The starting design is a 71-residue minibinder with three helices, and it has no reliably predicted position on its target, a Rieske domain-containing protein from Alphaproteobacteria.

Target sequence: MEFEKVAAEGEIASGQLMPIEAKGLKLLLARVGDRYYASQRKCPHLGFNLCRGKIEDGAVVCPLHKAKFDLETGRIERDPRLLFIGMKAKTDLTTYPVKVEEGAILVGV

Starting design: QKLSKRNRRIFRRLYKMAKEYGDEDMFDEGAEDRFLKVFIENEKRIVDVYDKGGGPVEAFILLYYLVKKAQ

All structures and effects on binding here are computed, not measured, and reflect how a structure prediction model rates the interface. Each round makes substitutions in the current lead, the best design so far, which at first is the starting design.

## Round 1: G30H

Binder Gly30 lies in helix 2, with no assignable target contacts. What does G30H do?

Result: The calculation rates the two designs about equally. The binder still has no dependable placement, and the starting design remains the current lead.

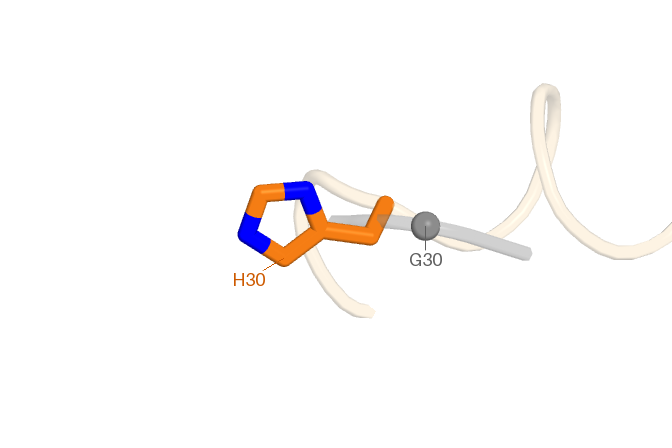
G30H, with no target residue near enough to draw; close-ups show the old side chain in gray, the new one in orange and target residues in blue. Each close-up shows one of several predicted models, with close polar atoms joined by dashes; the text follows the consensus of the predictions, so the two can differ.

## Round 2: E24Y

Binder Glu24, in the loop after helix 1, also has no assignable partner. How does E24Y, an aromatic ring in place of an acid, fare?

Result: It is neither favored nor disfavored. The placement stays uncertain, and Glu24 is kept.

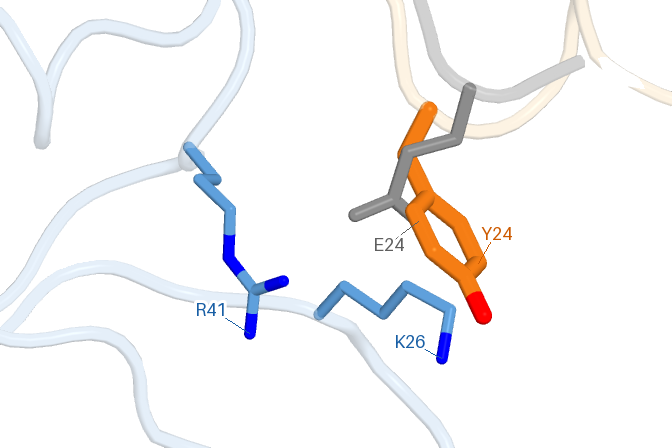
E24Y with target Lys26 and Arg41.

## Round 3: E58D and L63F

In helix 3 of the still unplaced binder, E58D shortens an acid and L63F enlarges a hydrophobic side chain. What follows?

Result: The pair is favored by the calculation and gives the new current lead. The binder now has a defined position, with Asp58 forming a salt bridge to target Arg81 and resting against target Leu83. Binder Phe63 makes no consistent target contact. The salt bridge may help locate the helix, but neither substitution is tested alone.

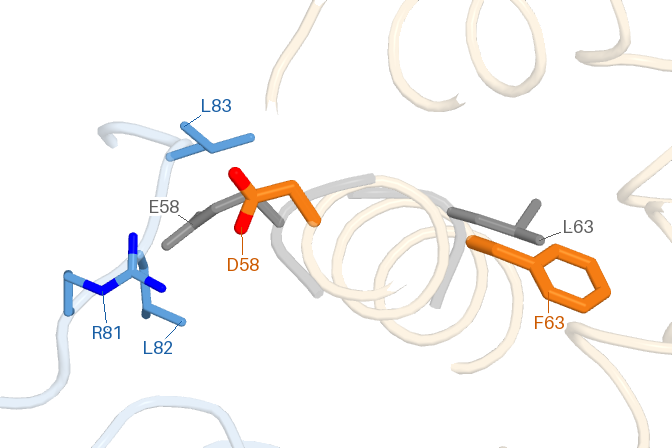
E58D and L63F with target Arg81, Leu82 and Leu83.

## Round 4: V49I

Binder Val49, in helix 2, just grazes target Leu83. Does the extra carbon of V49I matter?

Result: The calculation has no clear preference, so Val49 stays. Isoleucine only brushes target Phe84, apparently exchanging one marginal contact for another.

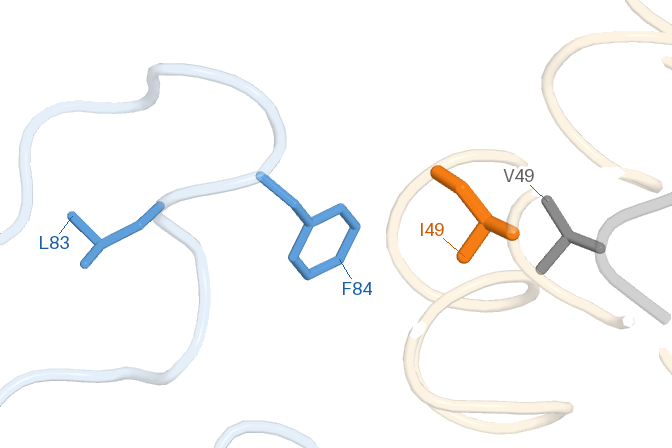
V49I with target Leu83 and Phe84.

## Round 5: F27M, D48N, P56E and V57T

Binder Phe27 (loop), Asp48 (helix 2) and Pro56 (helix 3) have no lasting target contacts, while Val57 (helix 3) skims target Leu64. How do F27M, D48N, P56E and V57T fare together?

Result: The calculation favors the set, and all four enter the current lead. Thr57 still only skims target Leu64 and the others gain no partners, so the contacts do not explain the improvement.

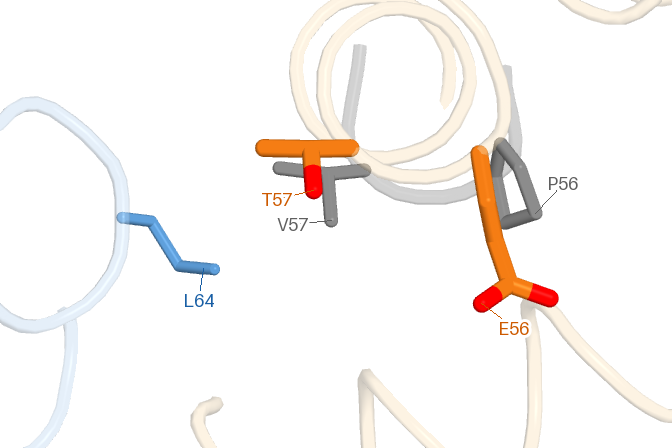
V57T and P56E with target Leu64.

## Round 6: G22H and T57K

Binder loop residue Gly22 lightly touches target Gly47 and Asn49, as Thr57 does target Leu64. What comes of G22H with T57K?

Result: This pair is disfavored by the calculation and dropped. His22 keeps the same faint contacts, and binder Asp58 gains packing against target Leu83, but Lys57 sits near target Lys66. Repulsion between the lysines is a plausible cost, although the histidine may contribute.

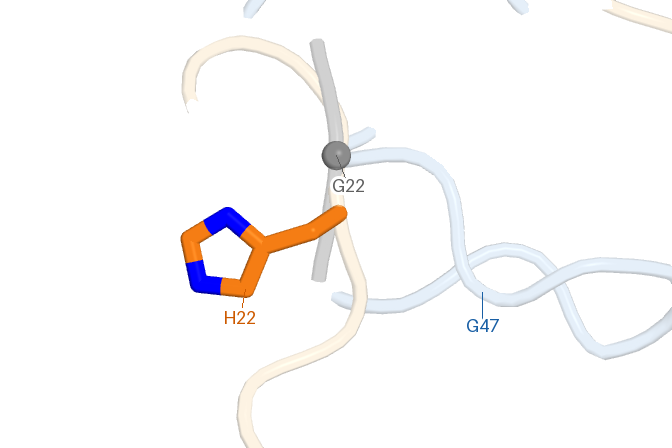
G22H with target Gly47.

## Round 7: E20D

Binder Glu20, in helix 1, lies against target Arg52 and hydrogen-bonds to it through the binder backbone. What is the effect of shortening it with E20D?

Result: The rating is essentially unchanged, and Glu20 stays. Asp20 hardly reaches target Arg52, which suggests that close contact here is not critical.

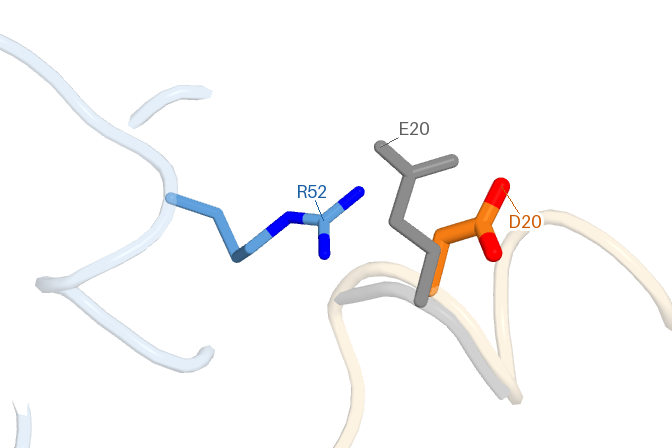
E20D with target Arg52.

## Round 8: F60E, Y64F, Y65I and K68G

Along binder helix 3, Phe60 meets target Phe48 and Leu64, Tyr64 meets target Leu46 and Phe48, Tyr65 meets target Ile85, and Lys68 meets target Leu46. What happens with F60E, Y64F, Y65I and K68G?

Result: The calculation strongly disfavors the set, which is discarded. The binder can no longer be placed reliably. Putting a charge against hydrophobic residues while removing other packing side chains probably disrupts this face, though the blame cannot be apportioned.

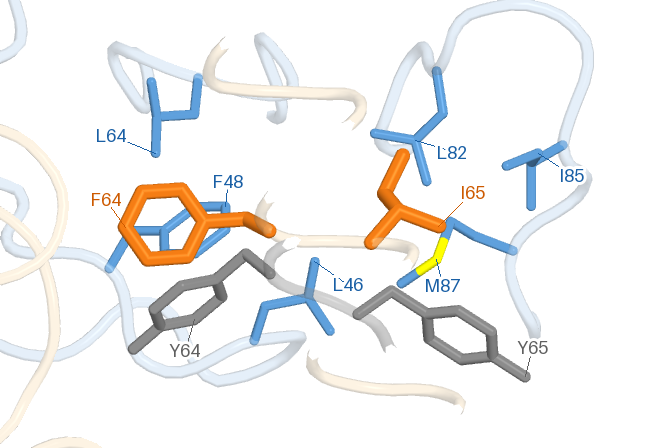
Y65I and Y64F with target Leu46, Phe48, Leu64, Leu82, Ile85 and Met87.

## Round 9: E24P and K68R

Binder Glu24 now forms salt bridges with target Lys26 and Arg41, and binder Lys68 leans on target Leu46. How does E24P with K68R compare?

Result: The variant is disfavored, and the current lead stands. Arg68 keeps the packing and adds hydrogen bonds to the backbone of target His45 and Leu46, but Pro24 has no stable partner. The lost salt bridges, or a stiffer loop, may outweigh the new bonds.

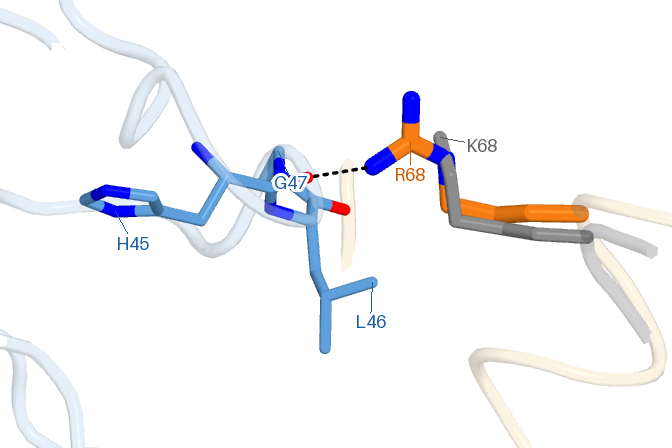
K68R with target His45, Leu46 and Gly47.

## Round 10: Y21K, F60L, I61V and Y64F

Binder Tyr21, in helix 1, shares a backbone hydrogen bond with target Asn49 and nestles against target Arg52, Pro63 and Leu64. Binder Phe60, Ile61 and Tyr64 together cover target Leu46, Phe48, Leu64 and Phe84. What do Y21K, F60L, I61V and Y64F do?

Result: They are disfavored by the calculation and not kept. The binder's position becomes uncertain, perhaps because losing two rings and trimming Ile61 leaves too little to cover the hydrophobic patch.

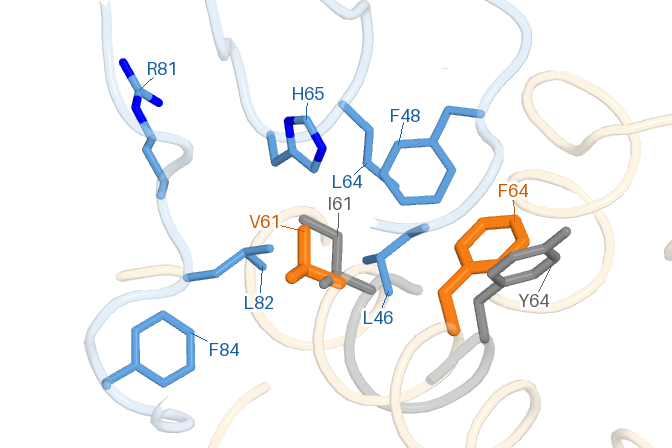
I61V and Y64F with target Leu46, Phe48, Leu64, His65, Arg81, Leu82 and Phe84.

## Round 11: G22Y and E24D

In the binder loop, Gly22 grazes target Gly47 and Asn49, and Glu24 pairs with target Lys26 and Arg41. How are G22Y and E24D received?

Result: The calculation disfavors them, so neither is retained. No dependable placement remains. Tyrosine may crowd the loop, or aspartate may fall short of the two basic partners.

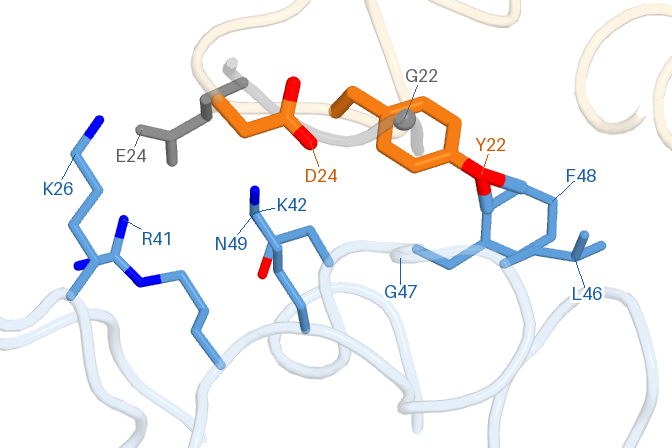
G22Y and E24D with target Lys26, Arg41, Lys42 and Leu46 through Asn49.

## Round 12: L14F

Binder Leu14, in helix 1, has no persistent contact with the target. What does L14F change?

Result: It is strongly favored by the calculation and joins the current lead. Phe14 has no persistent target contact either, but binder Asp23 gains a backbone-to-backbone hydrogen bond with target Gly47. The larger side chain may improve the binder's internal packing and so position the loop.

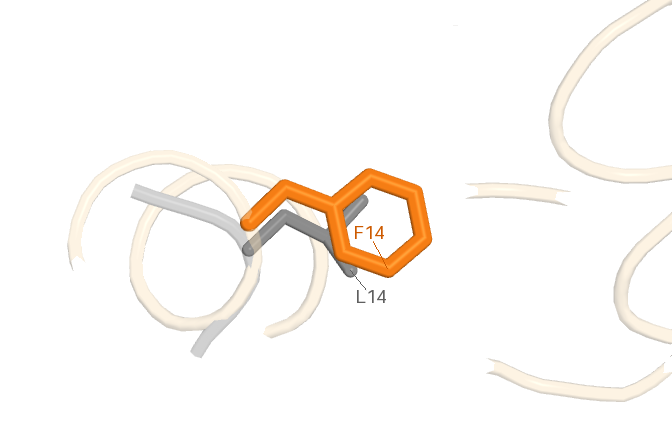
L14F, with no target residue close enough to show.

## Round 13: I40E

Binder Ile40, in helix 2, lacks a regular target partner. Does adding a charge through I40E make a difference?

Result: The calculation is indifferent, and Ile40 remains. Glu40 also finds no partner, consistent with a position outside the interface.

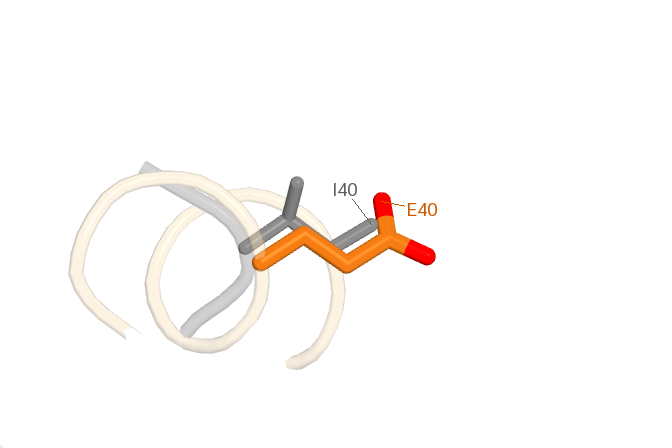
I40E, with no target residue within drawing range.

## Round 14: F35W, D51E, F60L and A70R

Binder Phe35 and Asp51 (helix 2) and Ala70 (helix 3) make no sustained target contacts, whereas Phe60 presses on target Phe48 and Leu64. What is the verdict on F35W, D51E, F60L and A70R?

Result: The combination is disfavored and set aside. Leu60 reaches target Leu64 but not Phe48, the other three gain no contacts, and the bond from binder Asp23 to target Gly47 disappears. Losing the ring at position 60 is a likely contributor, though it is not isolated.

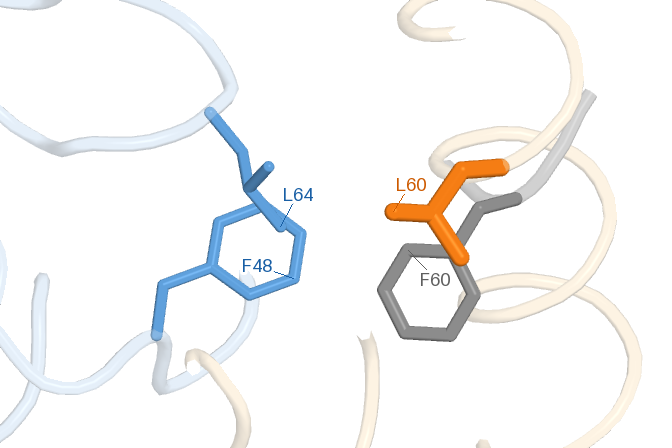
F60L with target Phe48 and Leu64.

## Round 15: D58I and K68W

In the current lead, Asp58 forms a salt bridge with target Arg81 and sits against target Phe84, while Lys68 contacts target Leu46. How do the hydrophobic substitutions D58I and K68W fare?

Result: The calculation disfavors the pair, leaving the current lead in place. Trp68 still contacts target Leu46, but Ile58 loses its hold on the target. The missing polar interaction at position 58 may be the cost, although tryptophan could share the blame.

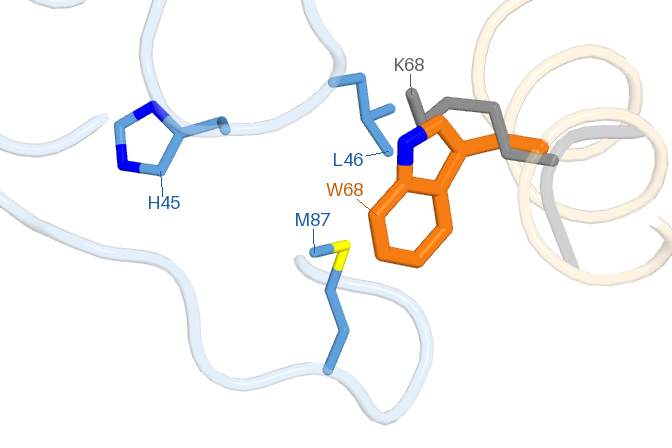
K68W with target His45, Leu46 and Met87.

## Round 16: D58Q

Binder Asp58 still pairs with target Arg81 and lies against target Phe84. What happens when D58Q puts a longer, neutral amide there?

Result: The substitution is favored by the calculation and carried forward. Gln58 hydrogen-bonds to the backbone of target Arg81 and Leu83 and fits against target Leu83 and Phe84, while binder Thr57 settles onto target Leu64. An amide can both donate and accept hydrogen bonds, which may suit this target loop better than a charge does.

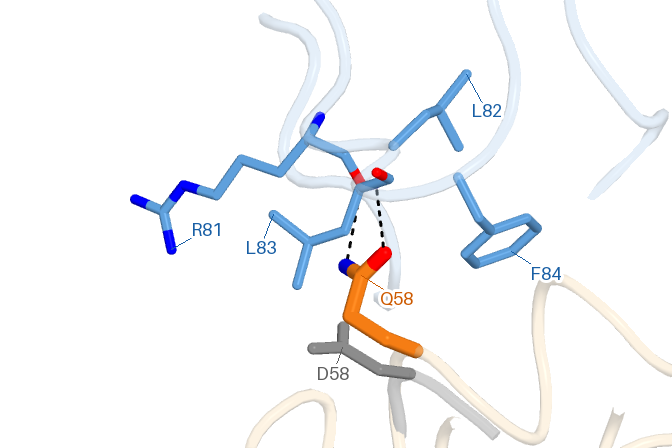
D58Q with target Arg81, Leu82, Leu83 and Phe84.

## What the target wants

The best design overall comes from round 16, and the calculation strongly favors it over the start. It carries L14F, F27M, D48N, P56E, V57T, E58Q and L63F, and its interface is predicted with confidence.

Final design: QKLSKRNRRIFRRFYKMAKEYGDEDMMDEGAEDRFLKVFIENEKRIVNVYDKGGGETQAFILFYYLVKKAQ

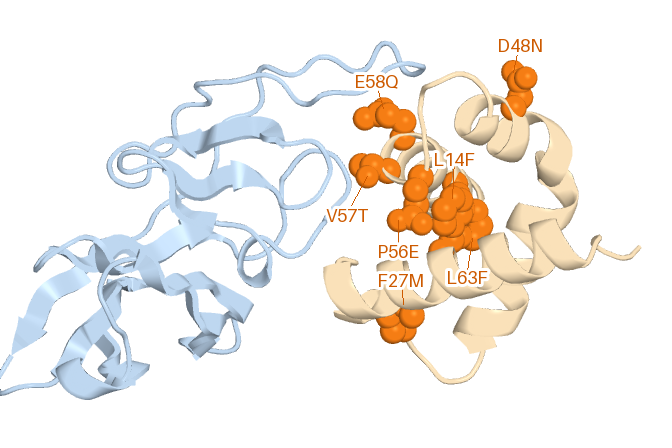
The whole final complex, with the target in pale blue, the binder in pale orange and side chains that differ from the start as orange spheres.

The predictions favor a binder that covers the target's hydrophobic loops with large side chains. On helix 3, Phe60 and Ile61 cover target Phe48 and Leu64, Tyr64 meets target Phe48, Tyr65 reaches target Leu46, Ile85 and Met87, and Lys68 lies along target Leu46. From helix 1, Tyr21 adds a ring against target Arg52, Pro63 and Leu64. At binder position 58, the preferred residue among those tried is glutamine, which bonds to the target's backbone.

Beside this patch, the best modelled interface pairs acids with the target's basic residues: binder Glu24 with Lys26 and Arg41, Asp23 with Lys42, Asp25 with Lys26 and Lys42, and Glu20 with Arg52. Position 20 tolerates a shorter acid. The predictions also favor phenylalanine at binder position 14, probably as support behind the interface.

The changes to avoid, all on the binder, are removing the rings at positions 21 and 60, stripping down the contact face of helix 3, enlarging Gly22, replacing Glu24 once it is paired, and placing lysine at 57 or isoleucine at 58. Each is disfavored in combination with other substitutions, so these warnings are less certain than the predicted preferences for Phe14 and Gln58, which are each tested alone.